How does a binder grip a helical surface made mostly of nonpolar side chains, with few polar groups to fix its position? That is the problem posed by this site on a DUF3227 domain-containing protein from a Candidatus Bathyarchaeota archaeon. The binder is a nanobody, numbered sequentially rather than by an antibody scheme. All structures and outcomes here are computed predictions, untested by experiment.

Target: MVSIFVPNSTHSINDSTDILLEVFRWAFRRIVCSSLGESAGEAVIFFIKETLRRDPIEVLWENPRAVYDEMVRLFGEGTKILISILILNINREYGLSMDPEYFLELMCNGGQSAINEIRSFIESVAKARGGR

Starting nanobody and first lead: QVQLVESGGGLVQAGGSLRLSCAASGRTSSILFVGWFRQAPGKERESVAAIALISGVTHYADSVKGRFTISRDNSKNTVYLQMNSLKPEDTAVYYCAALAIDDDYYNTVKTYWGQGTQVTVSS

The two are predicted to dock like this:
Amino acid sequence: MVSIFVPNSTHSINDSTDILLEVFRWAFRRIVCSSLGESAGEAVIFFIKETLRRDPIEVLWENPRAVYDEMVRLFGEGTKILISILILNINREYGLSMDPEYFLELMCNGGQSAINEIRSFIESVAKARGGR
Amino acid sequence: QVQLVESGGGLVQAGGSLRLSCAASGRTSSILFVGWFRQAPGKERESVAAIALISGVTHYADSVKGRFTISRDNSKNTVYLQMNSLKPEDTAVYYCAALAIDDDYYNTVKTYWGQGTQVTVSS
């Protein structure tokens, strides 16, 4: 039923999350490409997206273990090394101090407390972003 | 640690086919994926196709989907790019590249590039 007025949308809590994730997606892509090189970085992002069939950043927010599991399917033993390199470069770029081994434990845990810690890290990256 | 050698480039008429090969040597078990890239004169290098060697998952640029096929022969440590229905727009130098684990620097990763092979598609 479309009346002569179209209701203006109301903002939902997910609007602020969508903005946060857009900022993190930009930062993540920048870090991956600077860490691996532009071409290799683009390929890694694409492989992860293809095997997840969803945006990797959205899945990371919702279910970090799923991202980890699909990266293991793609890259096997190289997964932990890739993630560790990315975390170290994120720390360097944004002045953070996440331990890569601890981050890997959070991704594999699957519990809500671990998910909340990963979300807090994502927020920290998004808040710390600069013009790099 | 990893060396890549491309072959198979050349001159072909529009509508024709070529198969490029990327032979890997050295620490080939450390390779995570291989990609084909191309650079036309005056343009930036762009991704064409890639294959994750462990899983076999492939990726293609939109401009080549349905015409190009990337494949692997792990027994020969070789990745192929079958290019069908070639267009003048496909004219470029084609490079293969491998992303590999490099244990020499505390388990880092490095990208290794081949020398490039010229593909010219005449109209």
């Amino acid at each position: 039923m479309v009346s002569i007025f179209v209701p203006n949308s109301t903002h939902s809590i997910n609007d602020s999350t969508d903005i946060l994730l857009e900022v993190f997606r930009w930062a993540f892509r920048r870090i991956v490409c600077s860490s691996l090189g532009e071409s290799a970085g683009e390929a890694v992002i694409f492989f992860i997206k293809e095997t997840l069939r969803r945006d990797p950043i959205e899945v990371l927010w919702e279910n970090p273990r799923a991202v980890y599991d699909e990266m293991v399917r793609l890259f096997g033993e190289g997964t932990k090394i890739l993630i560790s390199i990315l975390i170290l470069n994120i720390n360097r770029e944004y002045g953070l101090s996440m331990d890569p081994e601890y981050f890997l434990e959070l991704m594999c845990n699957g519990g809500q407390s671990a998910i909340n810690e990963i979300r807090s890290f994502i927020e920290s990256v998004a808040k710390a972003r600069g013009g790099r | 640690q990893v060396q890549l050698v491309e072959s198979g480039g050349g001159l072909v008429q529009a509508g024709g086919s070529l198969r490029l090969s990327c032979a890997a040597s050295g620490r080939t078990s450390s390779i995570l994926f291989v990609g084909w890239f191309r650079q036309a004169p005056g343009k930036e290098r762009e991704s064409v196709a890639a294959i994750a060697l462990i899983s076999g998952v492939t990726h293609y640029a939109d401009s080549v989907k349905g015409r190009f096929t990337i494949s692997r022969d792990n027994s020969k440590n070789t990745v192929y790019l079958q290019m069908n229905s070639l267009k003048p727009e496909d004219t470029a130098v084609y490079y293969c590249a491998a992303l590999a684990i490099d244990d020499d620097y505390y388990n880092t990763v490095k990208t290794y590039w081949g020398q490039g092979t010229q593909v010219t598609v005449s109209s």

## Mutant 1

Q: Binder Ile54 in CDR2 rests on target Phe75, and Thr111 in CDR3 hydrogen-bonds to the backbone of target Leu36. What do Ile54Trp and Thr111Leu together do to predicted affinity?

A: They lower it. The mutant cannot be placed reliably on the target. Tryptophan may be too bulky, and leucine's side chain cannot hydrogen-bond, but the two effects are not separated.

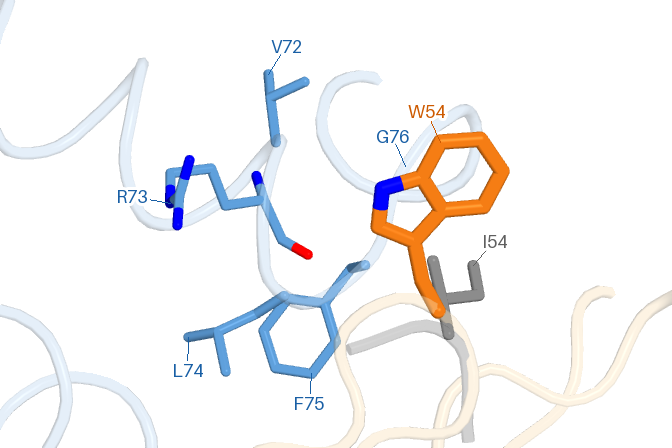
Ile54Trp beside target Leu74 and Phe75, with the old side chain gray, the new one orange and target residues blue. In every panel, a dashed line is a polar contact in that particular model; only those that persist from model to model count as bonds in the text.

## Mutant 2

Q: Binder Ile54 touches target Phe75, and Asn107 in CDR3 touches target Ile81. Does Ile54Leu with Asn107Tyr at least match the current lead?

A: Yes, it is predicted to surpass it, and both substitutions carry forward. Leu54 lies against target Leu74, while Tyr107 covers target Ile81 and Ser84 and hydrogen-bonds to Glu101. Binder Val57 gains target Glu50, though Val109 leaves target Leu82 and Thr111 loses its hydrogen bond. Tyrosine's reach may help, but this pair cannot assign the credit.

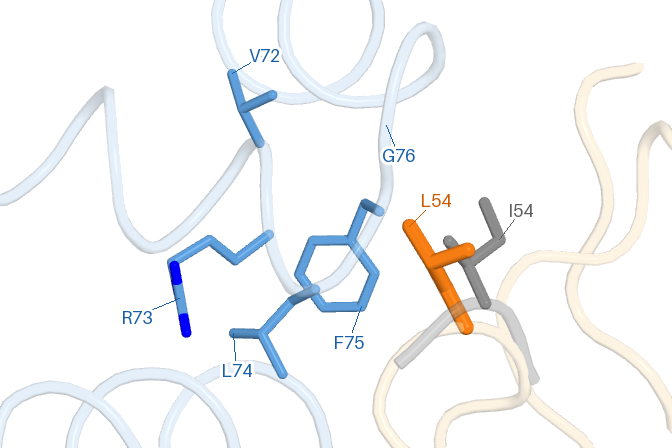
Ile54Leu beside target Leu74 and Phe75.

## Mutant 3

Q: Binder Leu54 contacts target Leu74. Is Leu54Arg expected to enhance or reduce affinity?

A: It is expected to reduce it greatly. Arginine meets target Gly76 instead, probably giving up a good nonpolar contact and bringing a charge near a greasy patch.

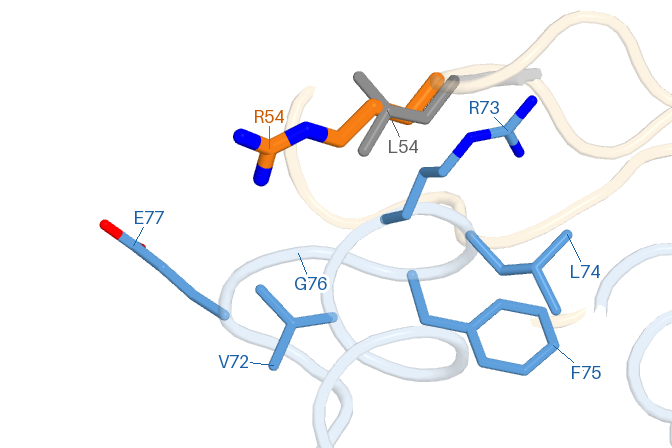
Leu54Arg near target Leu74, Phe75 and Gly76.

## Mutant 4

Q: In the current lead, Leu32 of CDR1 touches target Phe75 and Leu82. Briefly: Leu32Val and predicted binding?

A: It impairs it severely. No dependable binding arrangement emerges, so the new contacts are unknown. Shorter, beta-branched valine may fail to span those two target residues.

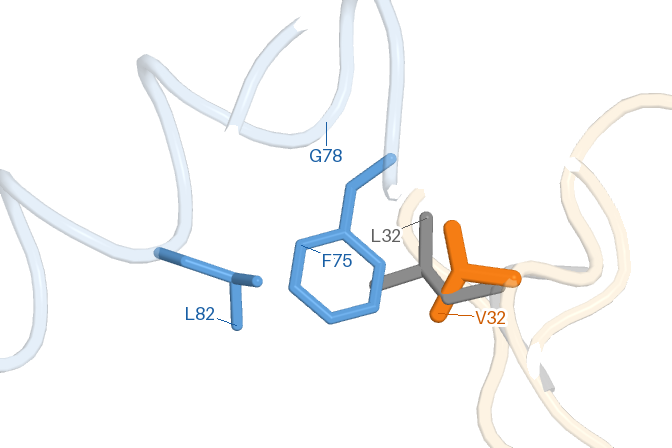
Leu32Val, overlaid on the earlier design's pose, with target Phe75, Gly78 and Leu82.

## Mutant 5

Q: Binder Tyr107 touches target Ile81 and Ser84 and hydrogen-bonds to Glu101. What does Tyr107Gln do to modelled affinity?

A: It lowers it. Glutamine keeps only Ile81, although binder Val109 regains target Leu82. This single substitution suggests that tyrosine's broad ring and distant hydroxyl do work that a flexible amide cannot.

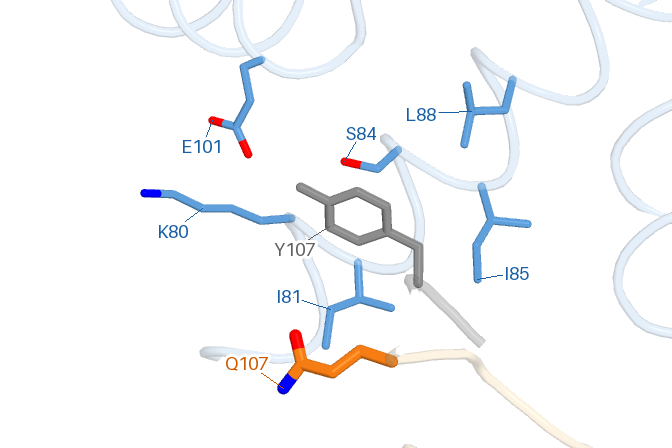
Tyr107Gln with target Ile81, Ser84 and Glu101.

## Mutant 6

Q: Binder Val57 in CDR2 contacts target Phe47, Glu50 and Leu74, while Tyr107 engages target Ile81, Ser84 and Glu101. Does Val57Ala with Tyr107Asn clear the bar set by the current lead?

A: No, it is predicted to fall short. Ala57 retains only Phe47, and Asn107 merely grazes target Ile81 and Ile85. Both smaller side chains cover less surface, so either could be responsible.

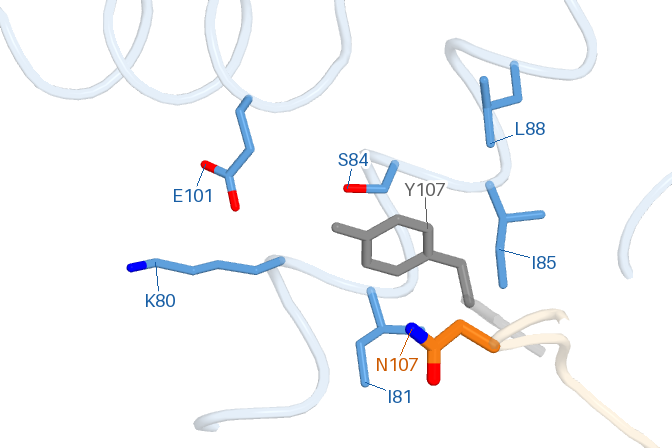
Tyr107Asn with target Ile81, Ser84, Ile85 and Glu101.

## Mutant 7

Q: Tyr107Gly removes the binder side chain that meets target Ile81, Ser84 and Glu101. Is it expected to enhance or reduce affinity?

A: A large reduction is expected. Glycine scarcely reaches target Ile81 and Ile85, and binder Val57 loses target Glu50. Besides removing the ring, glycine may loosen CDR3, which could explain why it fares worse than glutamine.

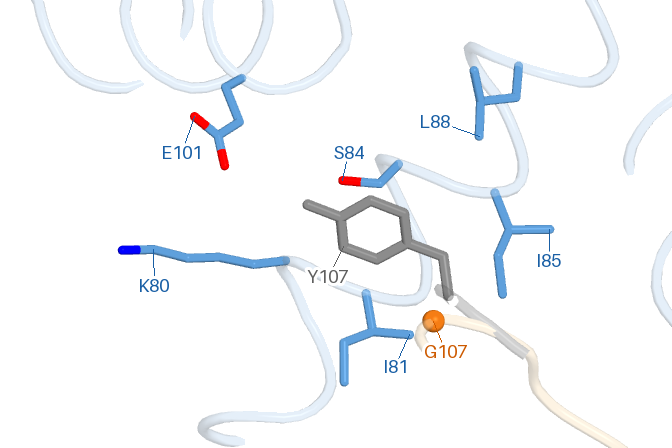
Tyr107Gly with target Ile81, Ile85 and Glu101.

## Mutant 8

Q: Binder Leu54 sits on target Leu74, and Tyr107 reaches target Ile81, Ser84 and Glu101. In short: Leu54Ile plus Tyr107Pro, and computed binding?

A: They impair it. Ile54 returns to target Phe75, and Pro107 holds only Ile81. Binder Val109 gains target Leu36, while Leu32 loses target Leu82. Losing tyrosine plausibly contributes, but the share due to isoleucine is unresolved.

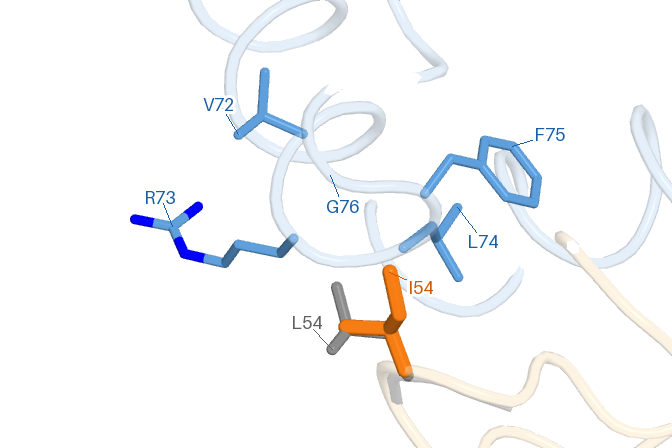
Leu54Ile beside target Leu74 and Phe75.

## Mutant 9

Q: Binder Thr58 in CDR2 only brushes target Phe46 and Phe47. What does Thr58Ala do to predicted affinity?

A: It raises it, and this mutant becomes the current lead. Alanine is equally peripheral, but binder Leu99 in CDR3 now meets target Ala40. The local contacts do not explain the gain; perhaps a smaller side chain lets the nanobody settle differently.

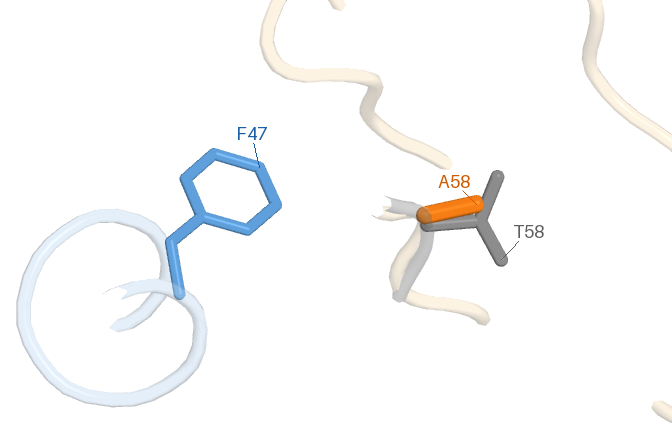
Thr58Ala near target Phe47.

## Mutant 10

Q: Binder Phe33 in CDR1 nestles among target Ala40, Ala43, Val44 and Phe47, and Leu54 touches target Leu74. Is Phe33Leu with Leu54Ser at least as good as the current lead?

A: No, the prediction falls far short. Leu33 keeps only Phe47, Ser54 meets target Phe75, and binder His59 picks up Phe47. Both substitutions shed nonpolar surface, a likely cause, though neither is isolated here.

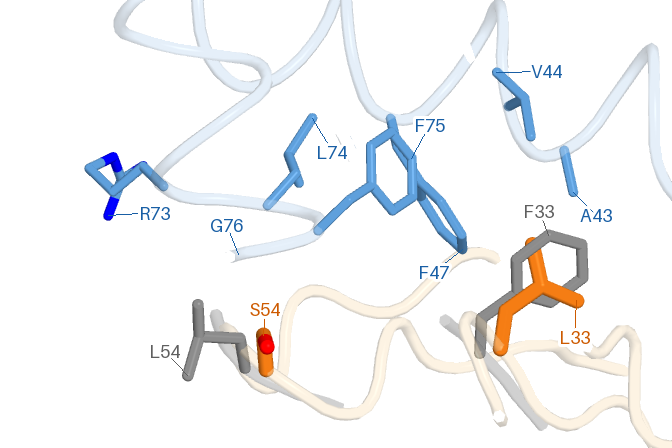
Phe33Leu and Leu54Ser with target Ala43, Val44, Phe47, Leu74 and Phe75.

## Mutant 11

Q: Binder Asp103 in CDR3 has no lasting contact with the target. Is Asp103Leu expected to be affinity-enhancing or affinity-reducing?

A: It is expected to be reducing. Leucine finds no consistent partner either, so contacts offer no explanation. Aspartate may simply suit a solvent-facing loop position better.

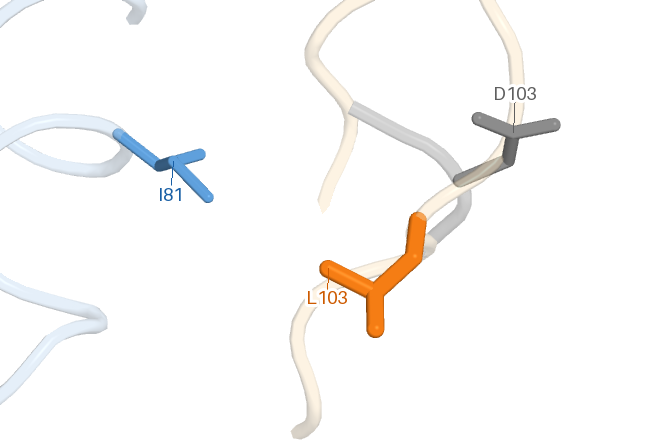
Asp103Leu with target Ile81.

## Mutant 12

Q: Binder Ala58 skims target Phe46 and Phe47. Briefly: Ala58Phe and modelled binding?

A: It impairs it greatly. The new ring makes no persistent target contact, and binder Leu99 loses target Ala40. With alanine ahead of threonine and phenylalanine far behind alanine, this position seems to prefer a small residue despite the aromatic groups nearby.

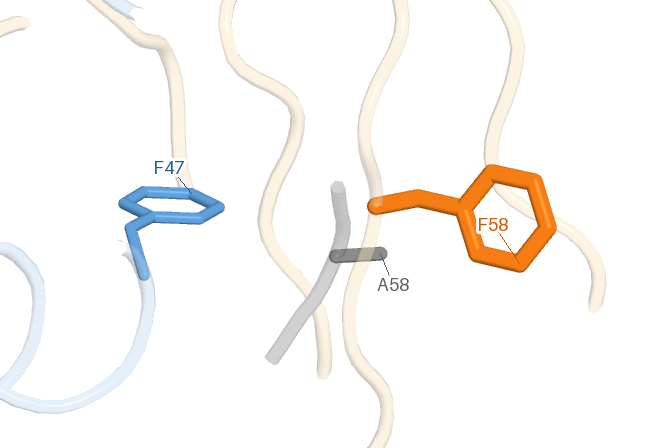
Ala58Phe with target Phe47.

## Mutant 13

Q: Binder Ser55 in CDR2 lies against target Leu74. What does Ser55Phe do to computed affinity?

A: It lowers it sharply. The mutant's placement is too uncertain to read contacts from. A large ring may not fit where serine approaches the target so closely.

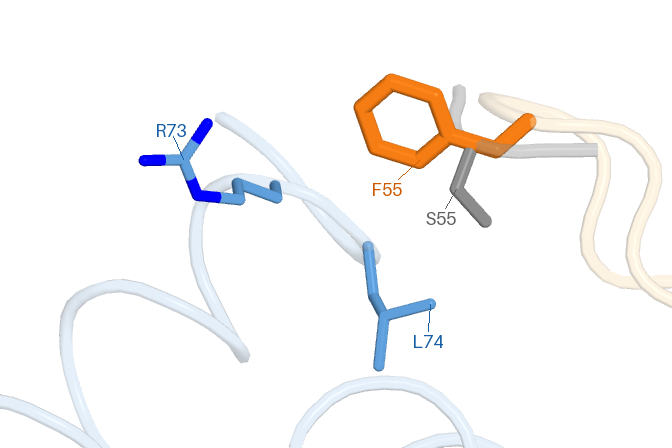
Ser55Phe beside target Arg73 and Leu74.

## Mutant 14

Q: Binder Phe33 contacts target Ala40, Ala43, Val44 and Phe47. Does Phe33Trp measure up to the current lead?

A: No, it is predicted to fall far below it. Tryptophan keeps Ala40, Ala43 and Phe47 but loses Val44, and binder Leu99 parts from Ala40. Aromatic character alone seems insufficient, as the larger ring probably fits this helical face less closely.

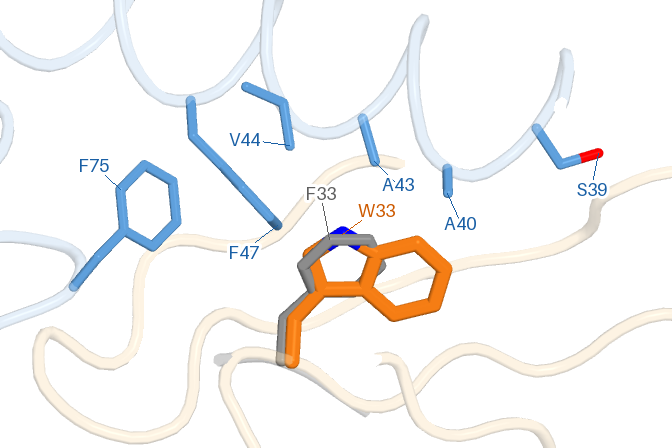
Phe33Trp among target Ala40, Ala43, Val44 and Phe47.

## Mutant 15

Q: In the current lead, Ala50 of CDR2 makes only glancing contact with target Phe47. Is Ala50Glu expected to enhance or reduce affinity?

A: It is expected to enhance it, and the substitution is kept. Binder Glu50 rests on target Ala43, Leu54 adds target Phe75, and Ser55 eases away from target Leu74. No salt bridge appears, so the benefit may come from glutamate's length rather than its charge.

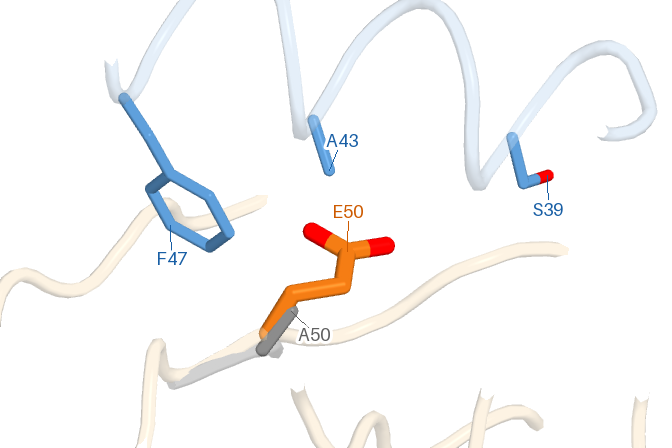
Ala50Glu with target Ser39, Ala43 and Phe47.

## Mutant 16

Q: Binder Ser55 now just grazes target Arg73 and Leu74. In short: Ser55Val and predicted binding?

A: It impairs it badly. The nanobody shifts on the target, and Val55 meets target Arg25 and Asp55 instead. As with phenylalanine, a larger nonpolar side chain here seems incompatible with the original arrangement.

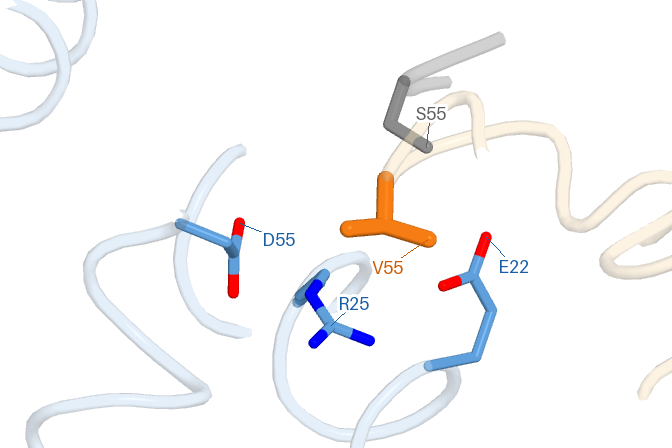
Ser55Val, with the old binder overlaid on the new pose, near target Glu22, Arg25 and Asp55.

## What the target wants

The best design is mutant 15, which carries Ala50Glu, Ile54Leu, Thr58Ala and Asn107Tyr. It is predicted to be far better than the start, with a confidently modelled interface.

Final nanobody: QVQLVESGGGLVQAGGSLRLSCAASGRTSSILFVGWFRQAPGKERESVAEIALLSGVAHYADSVKGRFTISRDNSKNTVYLQMNSLKPEDTAVYYCAALAIDDDYYYTVKTYWGQGTQVTVSS

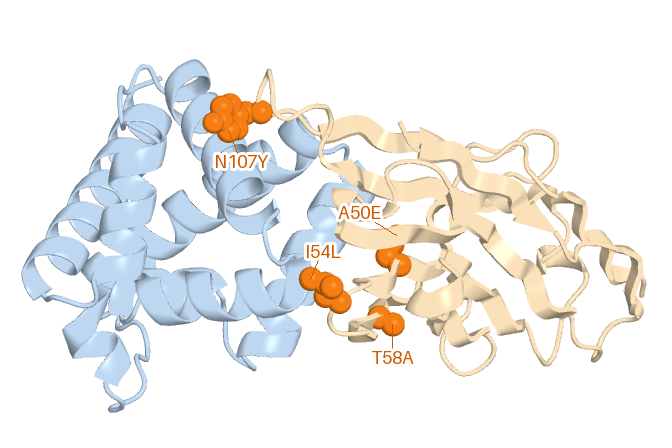
The final complex, with the target pale blue, the binder pale orange and side chains that differ from the start as orange spheres.

The predictions favor closely fitted nonpolar side chains. Binder Phe33 covers target Ala40, Ala43, Val44 and Phe47, while Leu32 and Leu54 share target Phe75, and Val57 bridges target Phe47 and Leu74. In CDR3, tyrosine is the preferred residue tried at 107. It stays on target Ile81, though its Ser84 contact and Glu101 hydrogen bond are absent from the final model. In CDR2, the predictions favor glutamate's reach at 50, alanine at 58 and serine at 55.

They disfavor shortening binder Leu32, enlarging Phe33, placing arginine at 54, adding nonpolar bulk at 55 or 58, and trading Asp103 for leucine. Even on this greasy surface, size and shape appear to matter more than added hydrophobicity.